# Reading an antibody interface on a Helicobacter pylori DHHA1 protein

The target is a DHHA1 domain-containing protein from Helicobacter pylori, and the sequence used here may cover just one domain of it.

Target sequence: MGISGLVANNFLKKYSFNRSLCIYRDNKDGYGGSARGDRNFLSQIKTIPLIQAGGHEEAFGLSFAKEDFKKVIKSLQAL

The binder is an antibody Fv, a pair of heavy and light variable domains.

Starting design: VH: QVQLVESGGGVVQPGGSLRLSCAASGFTFSGYNMHWVRQVPGKGLEWVAIIWFGGGDKYYADSVQGRFTISRDNSKKTLFLRMNSLRAEDTAVYYCAKEKRYSRVIAYWGQGTLVTVSS VL: DIQMTQSPSTLSASVGDRVTITCRASQGVSIYVAWYQQKPGKAPKLLIYKTDKLASGVPSRFSGSGSGTEFTLTITSLQPEDFATYYCQQGNLVYTFGQGTKVEIK

The site includes an acidic stretch around Asp26 and Asp29, a loop at Pro49 and Leu50, and strands carrying Gln52, Ala53, Gly54 and Gly61 through Ala65. Nearby helices supply the charges of Lys46, Glu67 and Asp68.

Binder residues carry H: for heavy or L: for light, while target residues have no prefix. Numbering runs sequentially along each chain and follows no antibody scheme. All structures and binding changes here come from a computer's assessment of predicted interfaces, with nothing measured. Each mutant is built on and compared with the baseline, the best design up to that point.

## 1. H:p.Arg101Leu + L:p.Tyr49Phe

Problem: H:Arg101 in CDR-H3 forms a salt bridge with Asp26, and the framework residue L:Tyr49 hydrogen-bonds to Lys28. What happens when both become nonpolar?

Solution: The modelled interface deteriorates, and the mutant cannot be placed reliably on the target. Leucine has no charge to offer Asp26, and phenylalanine lacks tyrosine's hydroxyl. Either loss could be responsible. The starting design remains the baseline.

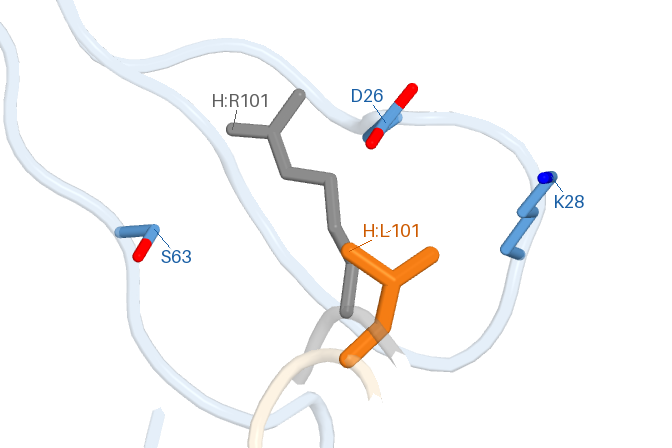
H:p.Arg101Leu near Asp26, Lys28 and Ser63, with the old side chain in gray, the new one in orange and target residues in blue. Here and below, any dashes link polar atoms that lie close in one sampled model; the text counts only contacts that most of the models share.

## 2. L:p.Ile31Ser + L:p.Val94Gly

Problem: L:Ile31 in CDR-L1 rests against Glu67, while L:Val94 in CDR-L3 has no consistent target contact. How do smaller residues fare here?

Solution: The pair is dropped because the modelled interface deteriorates, leaving the binding position uncertain. Serine offers less surface to Glu67, and glycine may loosen CDR-L3, but their effects cannot be separated.

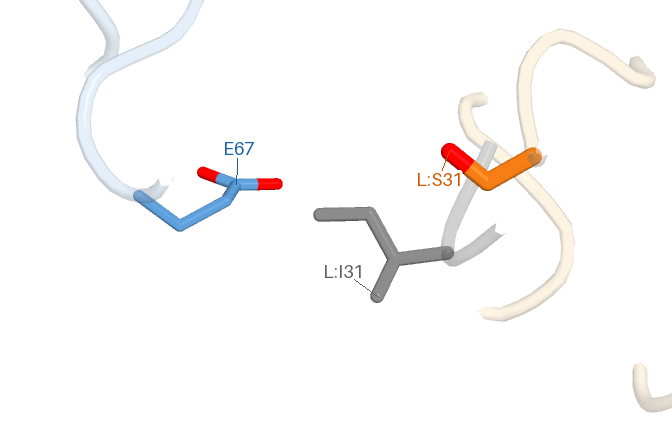
L:p.Ile31Ser beside Glu67.

## 3. H:p.Gly54Val + H:p.Asp57Glu

Problem: In CDR-H2, H:Gly54 only grazes the target's Gly55, and H:Asp57 makes a salt bridge with Lys46. What does extra carbon at both positions do?

Solution: The modelled interface improves, and this mutant becomes the baseline. H:Val54 lies against Ala53, Gly54 and Gly61, and H:Glu57 keeps the salt bridge. Neighbouring H:Phe53 gives up its contacts with Gln52, Ala53 and Gly61.

Glycine and alanine leave a strand's surface relatively open, so a compact hydrophobic side chain plausibly fits well against them. The longer acid may also reach Lys46 more comfortably, and the credit belongs to the pair.

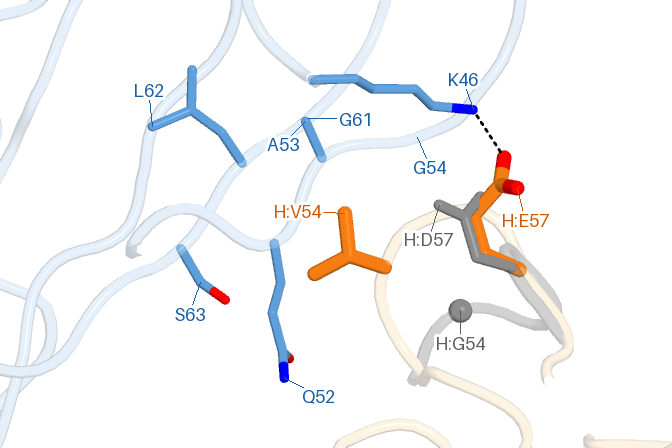
H:p.Gly54Val + H:p.Asp57Glu near Lys46, Ala53, Gly54 and Gly61, with the old binder overlaid on the new pose.

## 4. H:p.Tyr102Arg

Problem: H:Tyr102 in CDR-H3 hydrogen-bonds to Asp26 and nestles against Asp26, Asp29, Gly30, Phe64 and Ala65. How does arginine do among these acids?

Solution: The modelled interface deteriorates sharply, with no dependable pose, so tyrosine stays. Although a positive charge looks complementary, the likely need is for shape. Tyrosine combines a broad, rigid ring with a hydrogen-bonding tip, which a flexible arginine would struggle to imitate.

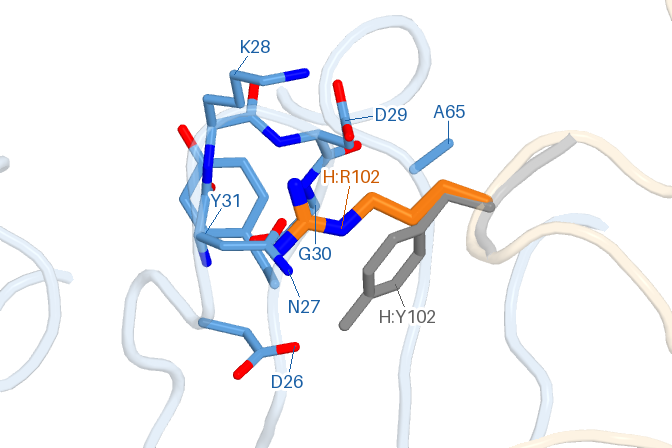
H:p.Tyr102Arg overlaid on the baseline pose near Asp26, Asp29, Gly30 and Ala65.

## 5. H:p.Asn33Phe + H:p.Arg104Ile

Problem: H:Asn33 in CDR-H1 hydrogen-bonds to Gln52. In this baseline, H:Arg104 in CDR-H3 only brushes Pro49 and Leu50. What follows when both turn hydrophobic?

Solution: A large deterioration of the modelled interface rules the pair out, and no convincing placement emerges. Phenylalanine cannot replace the hydrogen bond and may crowd Gln52. Isoleucine's side chain cannot bond to the loop backbone, as arginine does in the starting design. Either could account for the result.

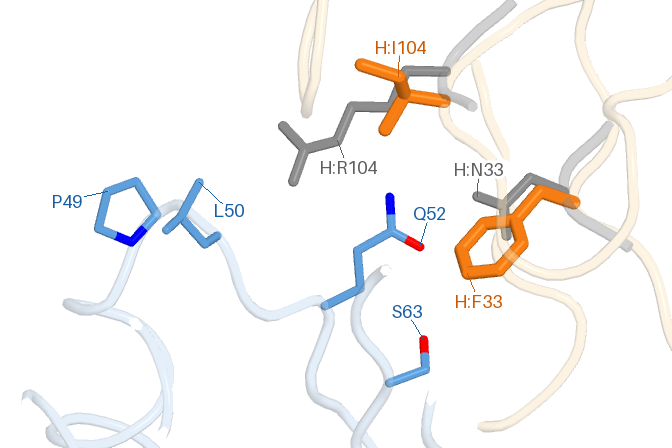
H:p.Asn33Phe + H:p.Arg104Ile overlaid on the baseline pose near Pro49, Leu50 and Gln52.

## 6. H:p.Tyr102Lys

Problem: H:Tyr102 still bonds to Asp26 and covers the surface around Gly30, Phe64 and Ala65. What does lysine, a slimmer cation, make of this spot?

Solution: Here too the modelled interface deteriorates greatly, and the baseline stands. The complex has no trustworthy arrangement. With arginine and lysine each tested alone, positive charge appears to be a poor exchange for the ring's packing.

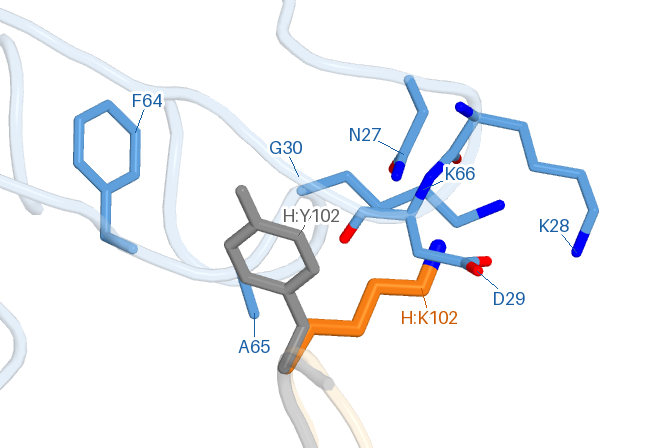
H:p.Tyr102Lys overlaid on the baseline pose near Asp29, Gly30, Phe64 and Ala65.

## 7. H:p.Tyr102Val + L:p.Lys53Arg

Problem: H:Tyr102 spans the surface from Asp26 to Ala65, while L:Lys53 in CDR-L2 now makes only glancing contact with Glu67. What do a small hydrophobe and a different cation bring?

Solution: The modelled interface deteriorates, and neither substitution is kept. The binder shifts, placing H:Val102 against Gln52, Ser63 and Phe64 and L:Arg53 near the like-charged Lys71. H:Tyr32 gains packing and a hydrogen bond with Asp29, and H:Phe53 meets Ser63.

However, L:Tyr32 loses its hydrogen bond to Asp68, and L:Lys50 loses its packing and salt bridge with Glu67. The new contacts apparently do not compensate for losing the tyrosine and these light-chain links.

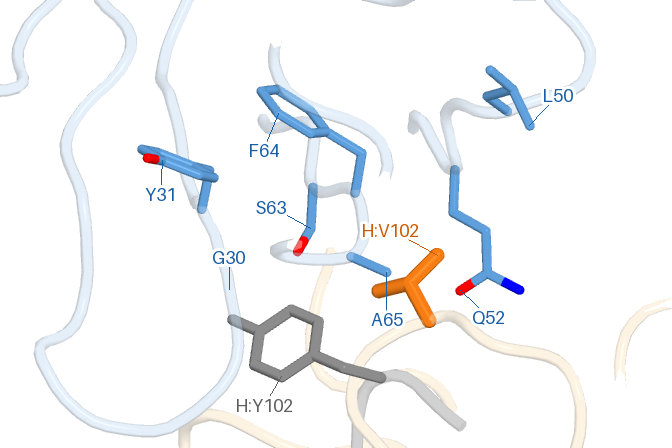
H:p.Tyr102Val near Gln52, Ser63 and Phe64.

## 8. H:p.Arg101Glu

Problem: H:Arg101 pairs with Asp26 in a salt bridge. What is the effect of reversing its charge?

Solution: With glutamate, the modelled interface deteriorates and the pose becomes uncertain, so arginine is retained. An acid would forfeit the salt bridge and could be repelled by Asp26 and Asp29. A preference for positive charge here would also fit the leucine result in mutant 1.

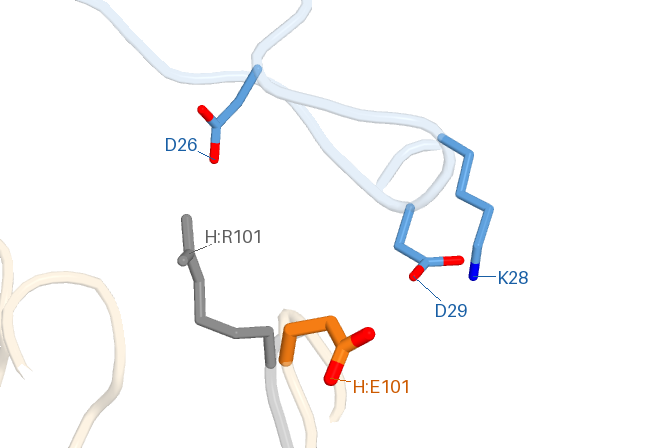
H:p.Arg101Glu near Asp26, Lys28 and Asp29.

## 9. H:p.Trp52Tyr

Problem: H:Trp52 in CDR-H2 leans on Gln52. How does a smaller aromatic ring compare?

Solution: Tyrosine improves the modelled interface and joins the baseline. H:Tyr52 contacts Ala53 as well as Gln52. Elsewhere, H:Glu57 now packs against Lys46, and H:Arg104 gains a hydrogen bond to the backbone of Pro49. The narrower ring may let the surrounding loops settle closer while preserving aromatic contact with the strand.

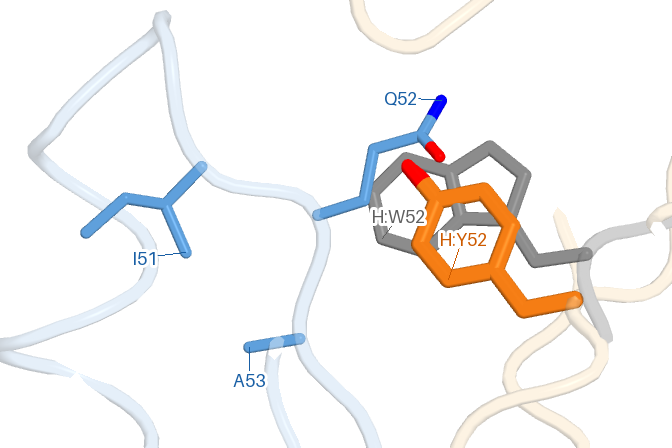
H:p.Trp52Tyr near Ile51, Gln52 and Ala53.

## 10. H:p.Val54Gln + H:p.Tyr102Asn

Problem: H:Val54 sits against Ala53, Gly61 and Leu62. H:Tyr102 keeps its bond to Asp26 and its broad footprint, which now includes Tyr31. How do amides perform at these positions?

Solution: The modelled interface deteriorates severely, no reliable pose is found, and the baseline is unchanged. Glutamine would bring a polar group to a largely nonpolar patch. Asparagine can hydrogen-bond but lacks tyrosine's reach and surface. Since other mutants lacking H:Tyr102 also suffer, this says little about glutamine alone.

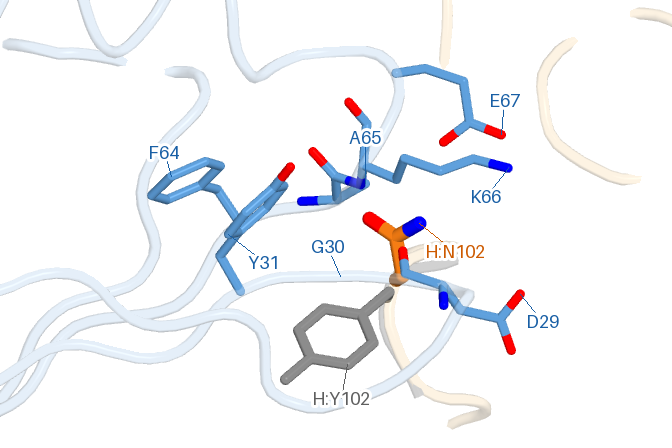
H:p.Tyr102Asn overlaid on the baseline pose near Asp29, Gly30, Tyr31, Phe64 and Ala65.

## 11. H:p.Gly55Thr + L:p.Lys53Arg

Problem: H:Gly55 in CDR-H2 skims the target's Gly54 and Gly55, and L:Lys53 lightly touches Glu67. What comes of enlarging both?

Solution: Neither is carried forward, as the modelled interface deteriorates steeply and the binder's position is unresolved. Such faint contacts do not explain the loss. Threonine might crowd the target or disturb a turn that relies on glycine's flexibility, though arginine may contribute too.

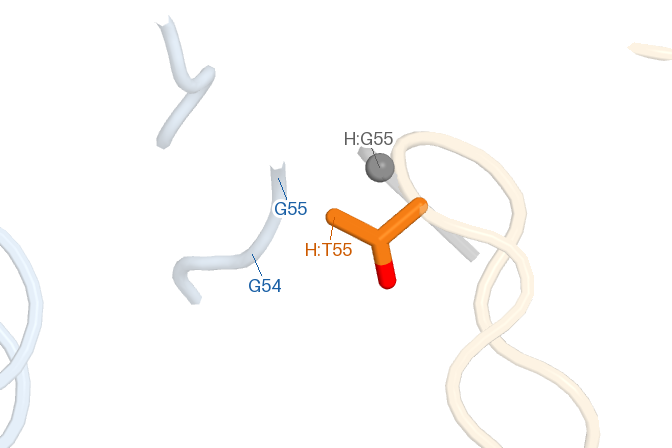
H:p.Gly55Thr beside the target's Gly54 and Gly55.

## 12. H:p.Glu99Gly + H:p.Tyr102Ser

Problem: H:Glu99 just reaches Gln52, whereas H:Tyr102 bonds to Asp26 and packs widely around it. What happens when CDR-H3 is trimmed at both positions?

Solution: The modelled interface deteriorates by a wide margin, without a credible pose, and both original residues stay. Serine retains a hydroxyl, but presumably cannot deliver it to Asp26 or fill the ring's space. Glycine may additionally make the loop less rigid.

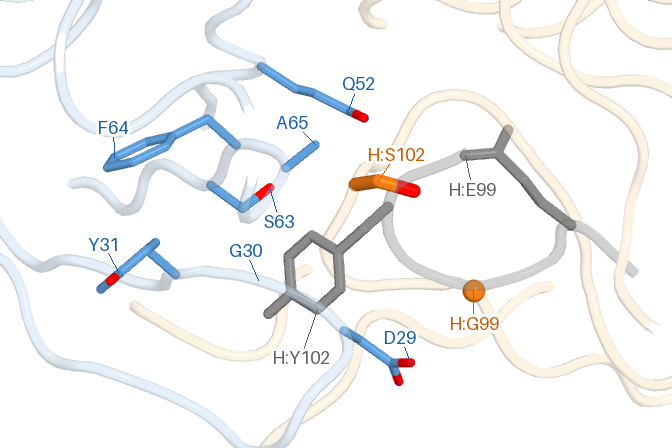
H:p.Glu99Gly + H:p.Tyr102Ser near Asp29, Gly30, Gln52, Phe64 and Ala65.

## 13. H:p.Gly55Thr + H:p.Arg104Gln

Problem: H:Gly55 lies at the fringe of the target's Gly54 and Gly55, while H:Arg104 hydrogen-bonds to the backbone of Pro49 and Leu50. How does this neutral, polar pair fare?

Solution: The result is a major deterioration of the modelled interface, with no well-defined placement, so the baseline holds. Glutamine is shorter than arginine and may miss the backbone carbonyls. Threonine also appears in mutant 11, which makes it a suspect, but neither substitution is tested alone.

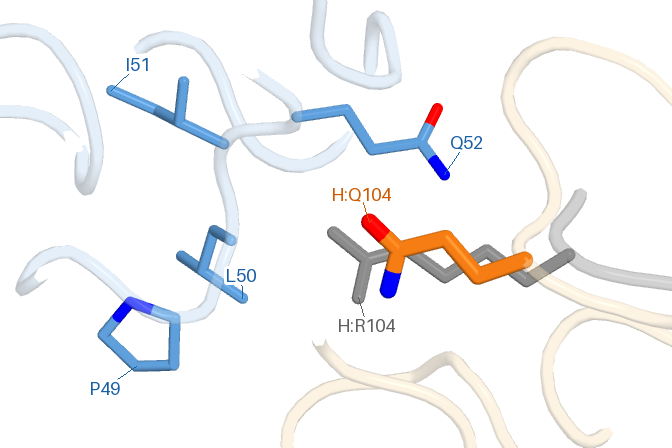
H:p.Arg104Gln near Pro49, Leu50, Ile51 and Gln52.

## 14. L:p.Val33Leu + L:p.Asn92Leu

Problem: L:Val33 in CDR-L1 has no lasting target contact, and L:Asn92 in CDR-L3 scarcely meets Pro49. What does leucine do at each?

Solution: The modelled interface improves greatly, making this the new baseline. L:Leu92 packs against Pro49, as does its neighbour L:Leu93, and L:Ile31 regains contact with Glu67. Proline's nonpolar ring is a natural partner for leucine, which probably explains part of the gain. L:Leu33 still makes no consistent target contact, but could help by adjusting CDR-L1 from beneath.

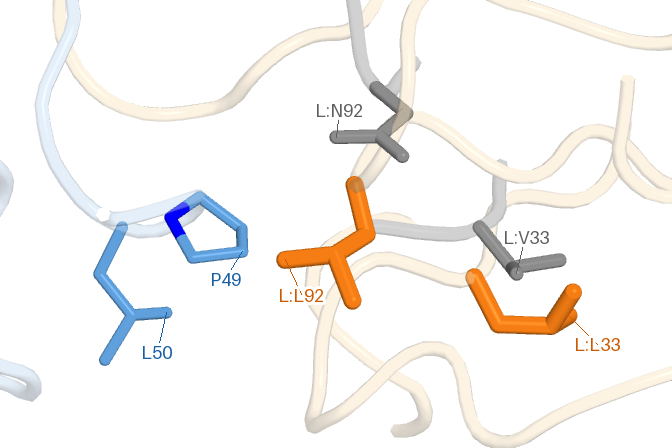
L:p.Val33Leu + L:p.Asn92Leu, with the target's Pro49 and Leu50.

## 15. L:p.Ala55Glu

Problem: L:Ala55 in CDR-L2 makes no regular contact with the target. What does a negative charge do there?

Solution: The modelled interface is essentially unchanged, and alanine stays. L:Glu55 finds no stable partner on the target either, so it probably lies too far away to matter.

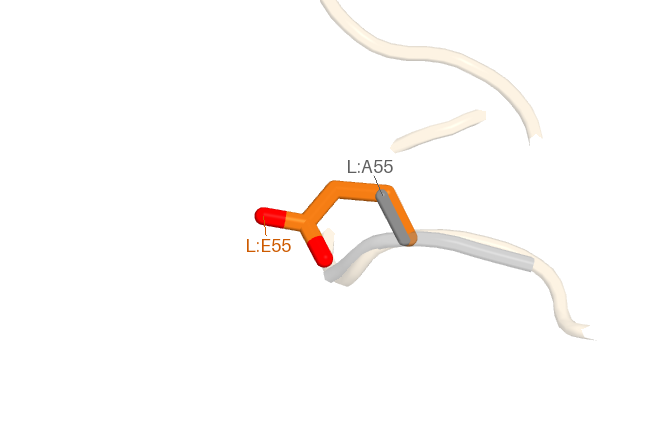
L:p.Ala55Glu, with no target residue close enough to be drawn.

## What this target wants from a binder

The best design is mutant 14, whose modelled interface is greatly improved over the start and confidently predicted. It carries H:p.Trp52Tyr + H:p.Gly54Val + H:p.Asp57Glu + L:p.Val33Leu + L:p.Asn92Leu.

Final design: VH: QVQLVESGGGVVQPGGSLRLSCAASGFTFSGYNMHWVRQVPGKGLEWVAIIYFVGGEKYYADSVQGRFTISRDNSKKTLFLRMNSLRAEDTAVYYCAKEKRYSRVIAYWGQGTLVTVSS VL: DIQMTQSPSTLSASVGDRVTITCRASQGVSIYLAWYQQKPGKAPKLLIYKTDKLASGVPSRFSGSGSGTEFTLTITSLQPEDFATYYCQQGLLVYTFGQGTKVEIK

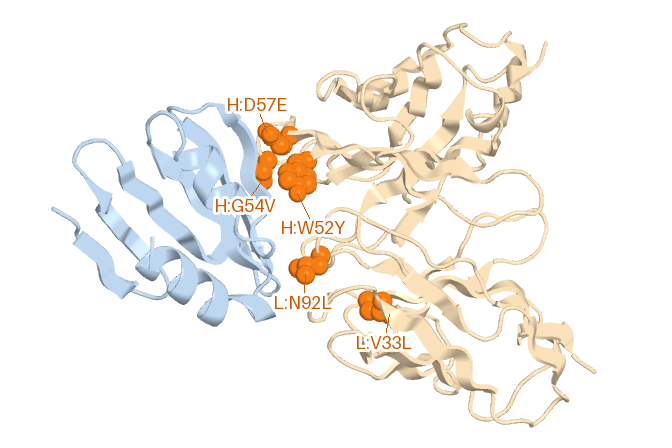
The final complex, with the target in pale blue, the binder in pale orange and side chains that differ from the start as orange spheres.

The predictions favor keeping H:Tyr102, whose ring packs broadly while it hydrogen-bonds to Asp26. Every mutant that replaces it does worse. They also favor arginine over glutamate at H:101, although its earlier salt bridge is not among the final design's main contacts.

Around Gln52 and Ala53, the preferred combination is a moderate-sized aromatic at H:52, a compact hydrophobe at H:54 and glutamate at H:57 to meet Lys46. H:Asn33 and L:Tyr95 supply hydrogen bonds to Gln52. The Pro49 loop is best matched by leucines at L:92 and L:93, with H:Arg104 bonding to its backbone. At the acidic helix, L:Lys50 and L:Ile31 engage Glu67, and L:Tyr32 bonds to Asp68.

The predictions argue most clearly against trading H:Tyr102 for a cation or putting an acid at H:101. Paired substitutions give more tentative warnings against small residues at H:102, enlarging H:Gly55, and removing the hydrogen-bonding side chains of H:Asn33 and H:Arg104. Overall, they favor closer packing against Pro49 and the Ala53 strand, with the polar anchors left in place.